# Reading a minibinder interface on a molybdopterin synthase subunit

The target was the molybdopterin synthase sulfur carrier subunit from Verrucomicrobiota: MDIKIYYKGQLSMYVDSSIENISLESPISLLDLIKNLSAKKDSEFRNLIFDSQNKLRGSLMIAINNNQVVELSETIIDKDCEITLLPPIAGG

The starting design was a 65-residue minibinder: SMSAEERKKYLMAYRYVKNNYEEHGLNEDSAEEVVAYMADFFGGEVSKETLREWWEMAFRIIESQ

Backbone model:
């Protein structure tokens, strides 16, 4: 399955391209997908996604095909989709 | 009145404002950054003028709670 990731806001500063294409052979939870993406990035990227306790930030906004994700741990990626990530604002 | 699609996008913007407010606070000086982030998030499908209006509506409600 083919997944397109859009890195929005400040995330775009820490990636080689604001759009990343990923091919997967099997379903994955959204949470695991984000962990895998983040593990390949530097610490500035990861700090926008995870708090100091290594939990997803509450102000991180995620959409799949333009629909906001409410519960990440219950969301499974099992077909082609577009995922959009918007981090918290930088504060100024 | 908003269309169903616009209302869906407004609710996303509202939640973004609310979640940022709760985690680290927001004030009137935050508007430009929040509007810019939301404009980027919606890929230009919602104008910055509209997003500024949505920011003001959301921020007023959230501050009153």
């Amino acid at each position: 399955m083919d997944i397109k990731i859009y890195y929005k806001g400040q995330l775009s500063m820490y990636v080689d391209s604001s759009i990343e294409n990923i091919s997967l052979e099997s379903p994955i939870s959204l949470l695991d997908l984000i962990k895998n993406l983040s593990a390949k990035k530097d610490s500035e990227f990861r700090n926008l996604i995870f708090d100091s306790q290594n939990k997803l930030r509450g102000s991180l906004m995620i959409a799949i095909n333009n629909n906001q994700v409410v519960e990440l741990s219950e969301t499974i990626i099992d077909k082609d989709c577009e995922i959009t990530l918007l981090p918290p604002i930088a504060g100024g | 009145s908003m269309s169903a699609e616009e209302r869906k996008k407004y609710l996303m913007a509202y939640r973004y404002v609310k979640n940022n407010y709760e985690e680290h606070g927001l004030n009137e000086d935050s508007a430009e950054e929040v509007v810019a982030y939301m404009a980027d998030f919606f890929g230009g499908e919602v104008s910055k003028e509209t997003l500024r209006e949505w920011w003001e509506m959301a921020f007023r409600i959230i501050e009153s709670q």

The site combined strand residues M61, A63, T84 and L86 of the target with loops around K8–G9, R57–S59 and N66–Q68, and with the tail from P87 onward. The binder faced it with two helices and their connecting loop.

All structures and changes in binding described here were computed, and none was measured. Each round made one edit to the baseline, meaning the best design so far.

## 1. Y16H

With Y16H, in the binder's first helix, predicted affinity fell sharply. The tyrosine had lain against target M61, L86 and I89 and hydrogen-bonded to the backbone of P87 and I89. The histidine variant could not be placed reliably. A smaller, more polar ring probably could not both cover that hydrophobic patch and reach the tail's backbone.

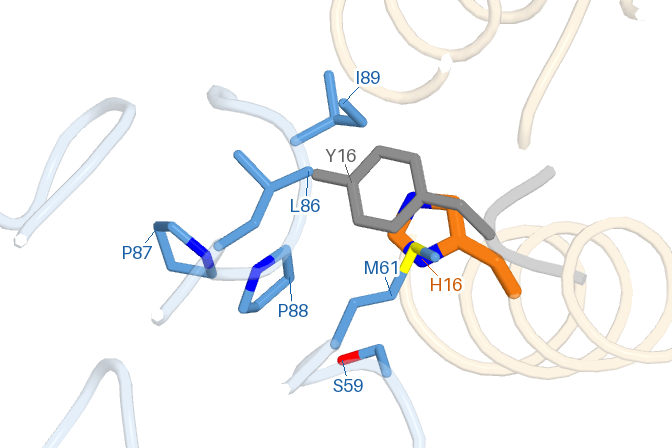
Y16H near target M61, L86, P87 and I89, with the old side chain gray, the new one orange and target residues blue. Dashes in these pictures mark polar contacts in a single prediction; only those that persist from model to model count as bonds in the text.

## 2. V34A

V34A, in the second helix, left predicted affinity about level, and the baseline stayed. Alanine still touched target I89, as valine had. Nearby, binder N20 gained contacts with target S59 and I89, while binder Y16 lost its bond to the I89 backbone and N19 stopped packing on target S59. These shifts may have offset one another.

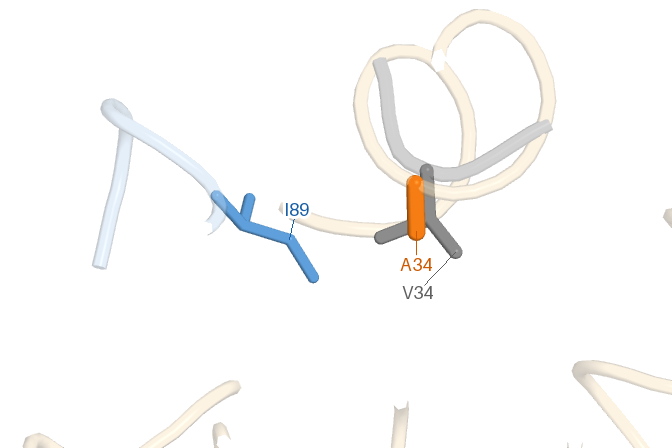
V34A beside target I89.

## 3. H24M

The loop edit H24M made the design far less likely to bind, by the model. Histidine had rested against target I89, and with methionine no dependable complex emerged. Although methionine suits hydrophobic neighbors in general, the flat, polar ring may have supplied a fit or loop shape that a flexible chain could not.

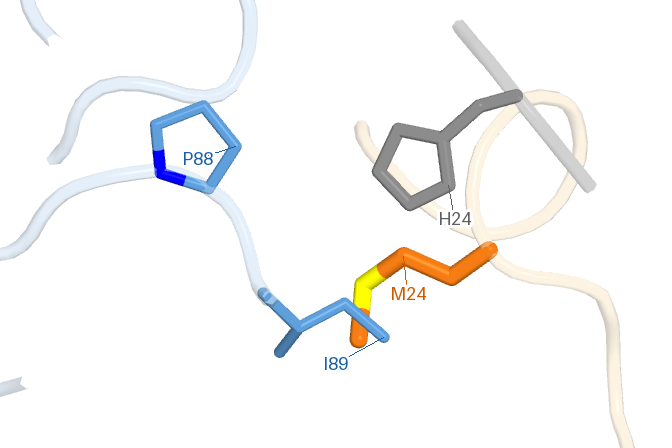
H24M near target P88 and I89, with the variant laid onto the earlier design's pose.

## 4. E33M

E33M, in the second helix, was predicted to be harmless, though it earned no place in the baseline. Glutamate had touched target I89 and A90 and hydrogen-bonded to the backbone of A90 and G91. Methionine kept only the I89 contact, while binder N20 gained packing against target S59 and I89. Bonds to the tail's tip appeared dispensable.

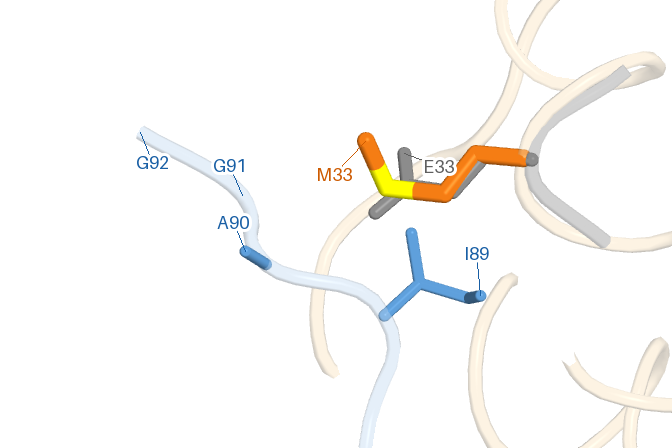
E33M alongside target I89, A90, G91 and G92.

## 5. Y37D

Predicted affinity hardly moved with Y37D, also in the second helix, so the baseline was retained. Tyrosine had spanned target G9, L86 and I89, whereas aspartate reached only L86; binder N20 picked up a contact with target P88. Despite its broad footprint, the aromatic ring seemed to offer little net benefit.

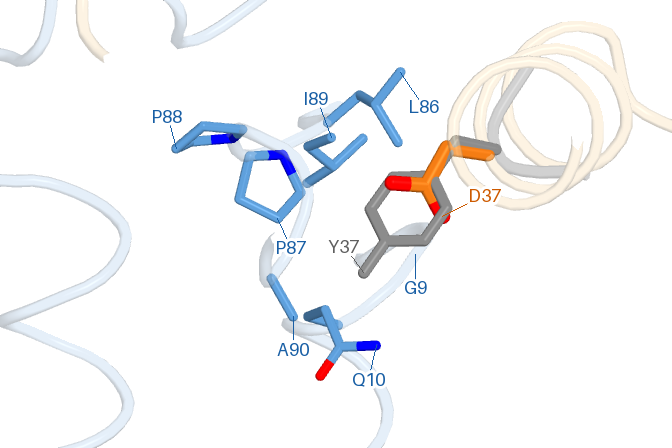
Y37D among target G9, L86, P87 and I89.

## 6. S30D

S30D was predicted to be very harmful. The serine, early in the second helix, had only grazed target I89, yet the aspartate variant had no reliable placement. So faint a contact explained little, although a charge beside the hydrophobic isoleucine or a disturbance of the binder's own fold could have contributed.

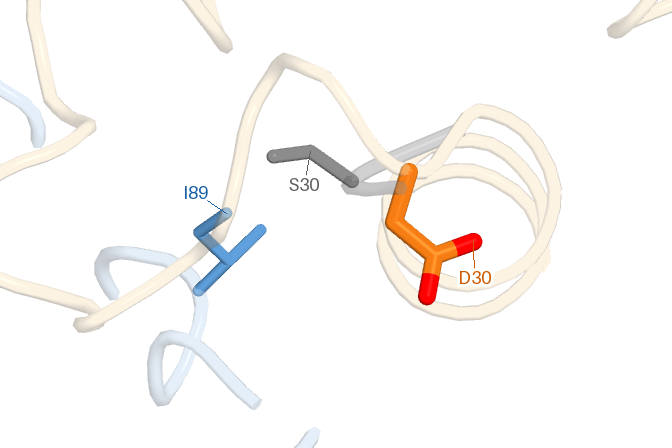
S30D near target I89, with the variant superimposed on the earlier design's pose.

## 7. E23T

Predicted affinity decreased with E23T, at the end of the first helix. Glutamate had hydrogen-bonded to the backbone of target G58 and S59 and to the S59 side chain. Threonine kept only the last of these, and binder N20 gained contact with target I89. A carboxylate on a long arm suits exposed backbone NH groups, which threonine was probably too short to reach.

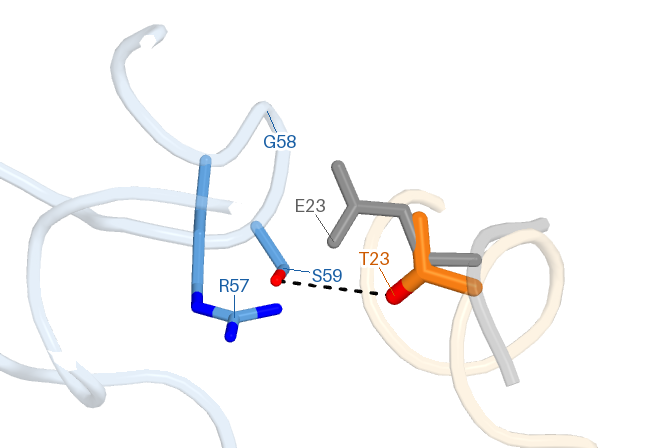
E23T facing target R57, G58 and S59.

## 8. N19Q

N19Q, one turn earlier in that helix, was inferior by the score. Asparagine had packed against target G58 and S59 and hydrogen-bonded to the G58 backbone. Glutamine preserved the packing but lost the bond. The amide chemistry was identical, so the extra methylene may have made the side chain fit less well against this loop.

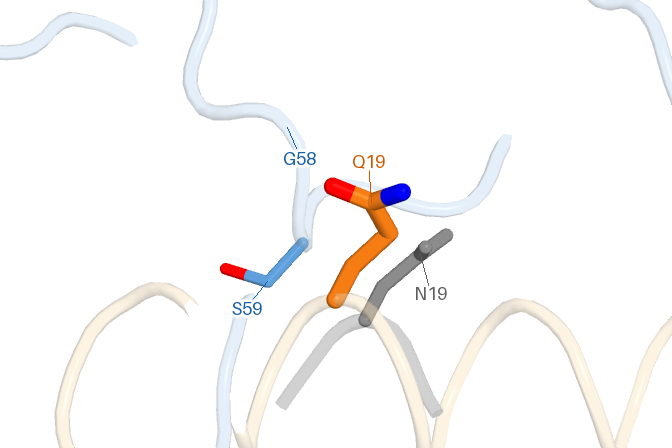
N19Q next to target G58 and S59.

## 9. E23S

E23S brought a large decrease in predicted affinity. Glutamate's bonds to target G58 and S59 vanished, and serine made no persistent contact in their place. New packing of binder Y16 and N20 against target P88 did not compensate. Glutamate, threonine and serine thus ranked in the order of their hold on the loop, suggesting that this attachment mattered.

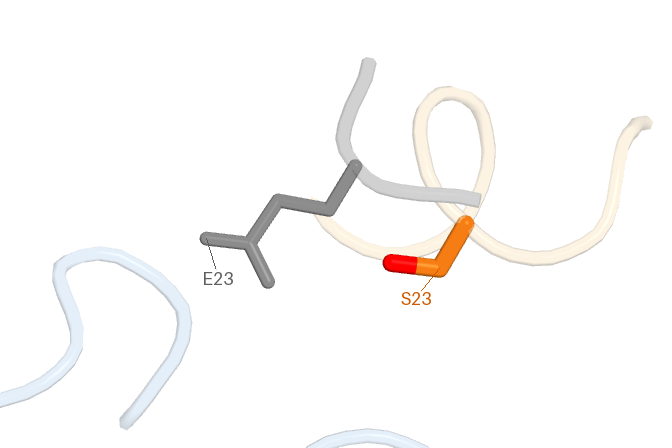
E23S, with the old binder laid onto the new pose and no target residue close enough to draw.

## 10. Y37V

With Y37V, the design was less likely to bind, by the model. Tyrosine's packing against target G9, L86 and I89 gave way to a faint brush with L86 and I89, while binder N20 gained contact with I89. Since aspartate had been tolerated, losing the ring was an insufficient explanation. Valine's branching close to the backbone may have prevented a good fit against L86.

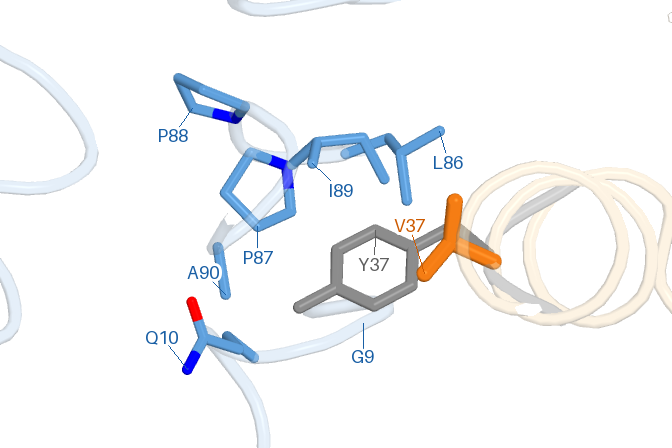
Y37V near target G9, L86 and I89.

## 11. R15N

Predicted affinity rose with R15N, in the first helix, and this design became the baseline. Arginine had both packed against and hydrogen-bonded to target Q68; asparagine retained the hydrogen bond. Binder N19 lost its bond to the target G58 backbone, so that bond was evidently not essential. The contacts did not explain the gain, though a short amide may pair with glutamine at less cost in flexibility than arginine does.

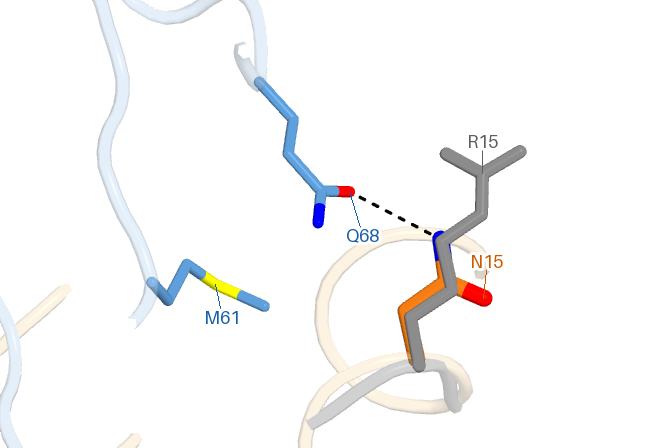
R15N near target M61 and Q68.

## 12. L26F

L26F, in the binder's loop, was predicted to be harmful. Leucine had nestled against target I89, which phenylalanine scarcely reached. Binder Y16 gained contact with target P88 and N19 recovered its bond to the target G58 backbone, without rescuing the design. The rigid ring probably matched the isoleucine's shape less well, despite being larger.

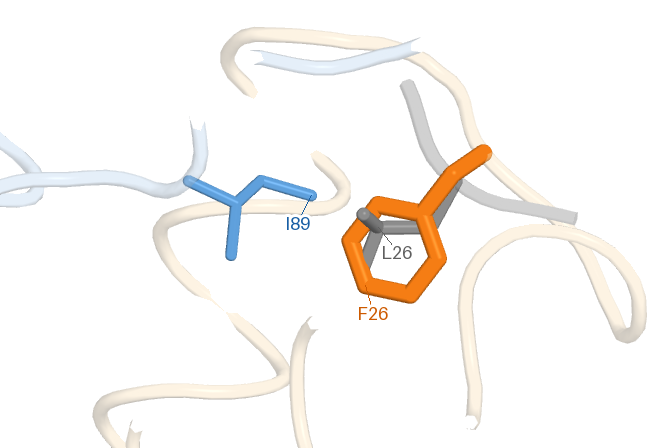
L26F beside target I89.

## 13. M12Q

After M12Q, in the first helix, predicted affinity fell steeply. In this baseline, methionine had lain against target M61 and Q68, and glutamine kept only Q68. Binder Y16 also lost its bond to the target I89 backbone, while binder N19 and L26 lost their packing on S59 and I89, respectively. A polar amide beside M61 may have unsettled the wider interface.

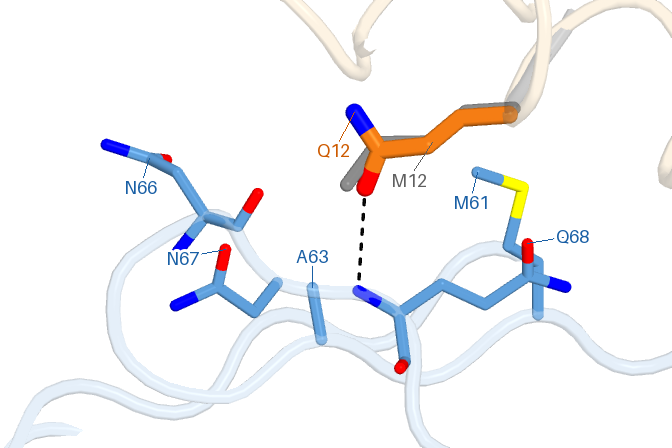
M12Q among target M61, N66, N67 and Q68.

## 14. D40Y

D40Y, in the second helix, was far inferior by the score. Aspartate had formed a salt bridge with target K8, packed against it and hydrogen-bonded to the G9 backbone, while its own backbone also bonded to that lysine. The tyrosine variant yielded no trustworthy complex. Losing the charge and adding bulk against this loop were both plausible causes.

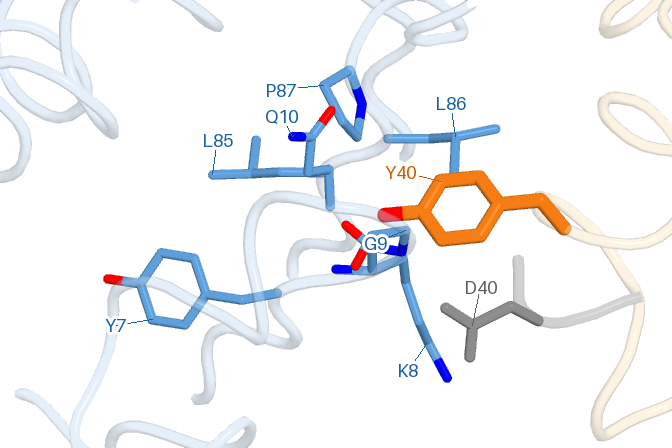
D40Y near target K8, G9 and L86, with the variant laid onto the earlier design's pose.

## 15. M12E

M12E made binding much less likely, by the model. Where methionine had packed against target M61 and Q68, glutamate left the binder without a reliable pose. Both polar replacements were close to methionine in length, which suggested that this position needed hydrophobic character as well as reach.

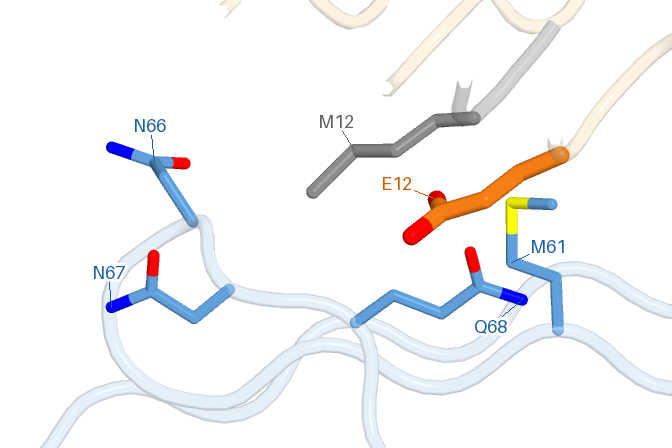
M12E near target M61 and Q68, with the variant superimposed on the earlier design's pose.

## 16. Y37N

Y37N increased predicted affinity and joined R15N in the baseline. Asparagine gave up tyrosine's contacts with target G9 and I89 and kept the one with L86, just as aspartate had. The contacts alone did not account for the gain. A compact, neutral amide may have suited a spot bordered by both leucine and polar backbone, although aspartate had been tested before R15N, so the comparison was indirect.

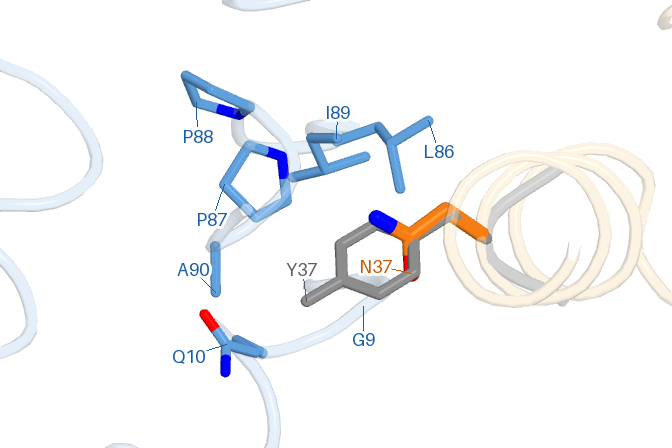
Y37N near target G9, L86, P87 and I89.

## 17. E33D

E33D made little difference to predicted affinity and was not carried forward. The shorter acid only skimmed target I89, losing glutamate's packing on A90 and its bonds to the A90 and G91 backbone. This agreed with the methionine result. The glycine-rich tip is probably mobile, so holding it may bring little reward.

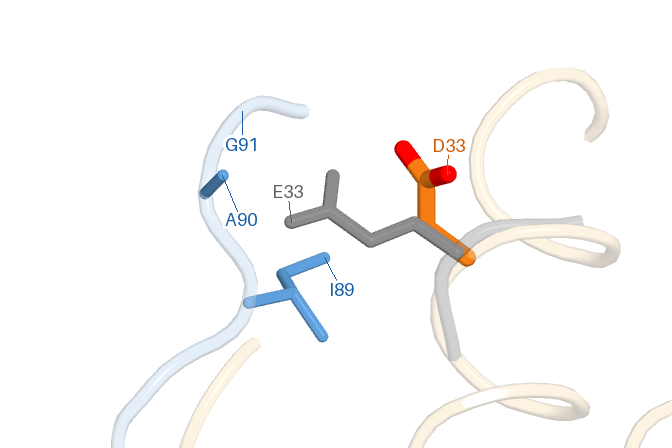
E33D alongside target I89, A90 and G91.

## 18. S30G

With S30G, predicted affinity decreased greatly. Glycine grazed target I89 much as serine had, but contacts shifted elsewhere. Binder E23 gained a salt bridge with target R57 while losing its hold on G58; binder N20 left target S59, and Y16 met target P88. Together with S30D, this suggested that serine helped shape the binder where its loop entered the second helix.

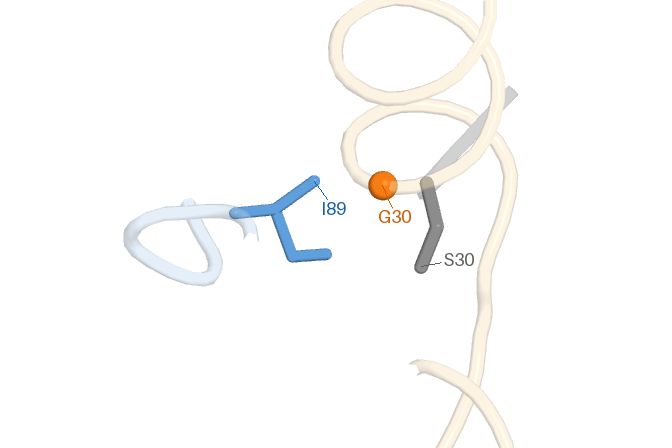
S30G near target I89.

## 19. N37R

N37R was predicted to be strongly harmful, leaving the baseline unchanged. Asparagine had touched only target L86, while arginine also reached I89 and hydrogen-bonded to Q10 and the backbone of P87 and P88. However, binder H24 and V34 both lost their packing on I89, with H24 turning to target S59 and P88. The long side chain apparently won its own contacts by disrupting those around the isoleucine.

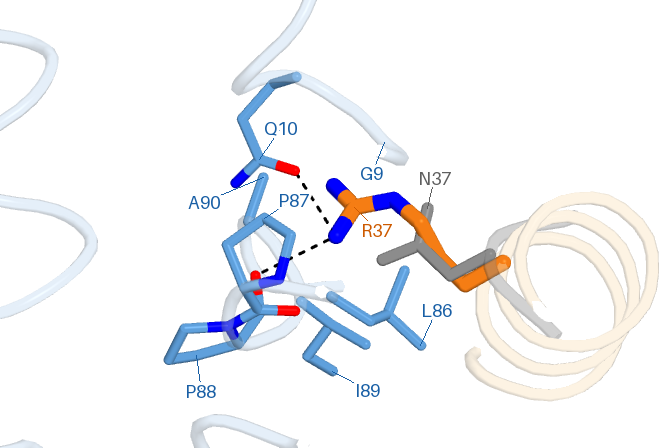
N37R among target Q10, L86, P87, P88 and I89.

## What this target wants from a binder

The best design carried R15N/Y37N and was far superior to the start by the score, with a confidently modelled interface: SMSAEERKKYLMAYNYVKNNYEEHGLNEDSAEEVVANMADFFGGEVSKETLREWWEMAFRIIESQ

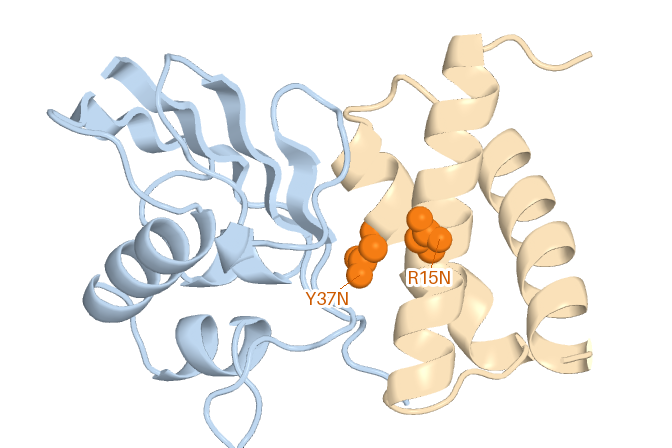
The final complex, with the target pale blue, the binder pale orange and the side chains that differ from the start as orange spheres.

The predictions favored hydrophobic cover for the target's M61, L86 and I89. Binder Y16 supplied it while also bonding to the tail's backbone, and H24 and L26 fitted around I89. Position 12 favored hydrophobic methionine over polar side chains of similar length. Binder F41 lay across target M61, A63, T84 and L86, but was never varied.

Around that patch, the predictions favored well-placed polar groups: a long acid at binder position 23 for the target's G58–S59 backbone, aspartate at 40 for target K8 and G9, and short asparagine amides at 15, 19 and 37, facing target Q68, S59 and L86 respectively. Serine was preferred at 30 despite its faint contact, while 33 and 34 tolerated the substitutions tried.

The predictions argued against shortening binder residues 16 or 23, placing aromatic rings at 26 or 40, swapping histidine for methionine at 24, and using valine or arginine at 37. Above all, they favored side chains that preserved the fit around target I89 over those that simply reached more of the target.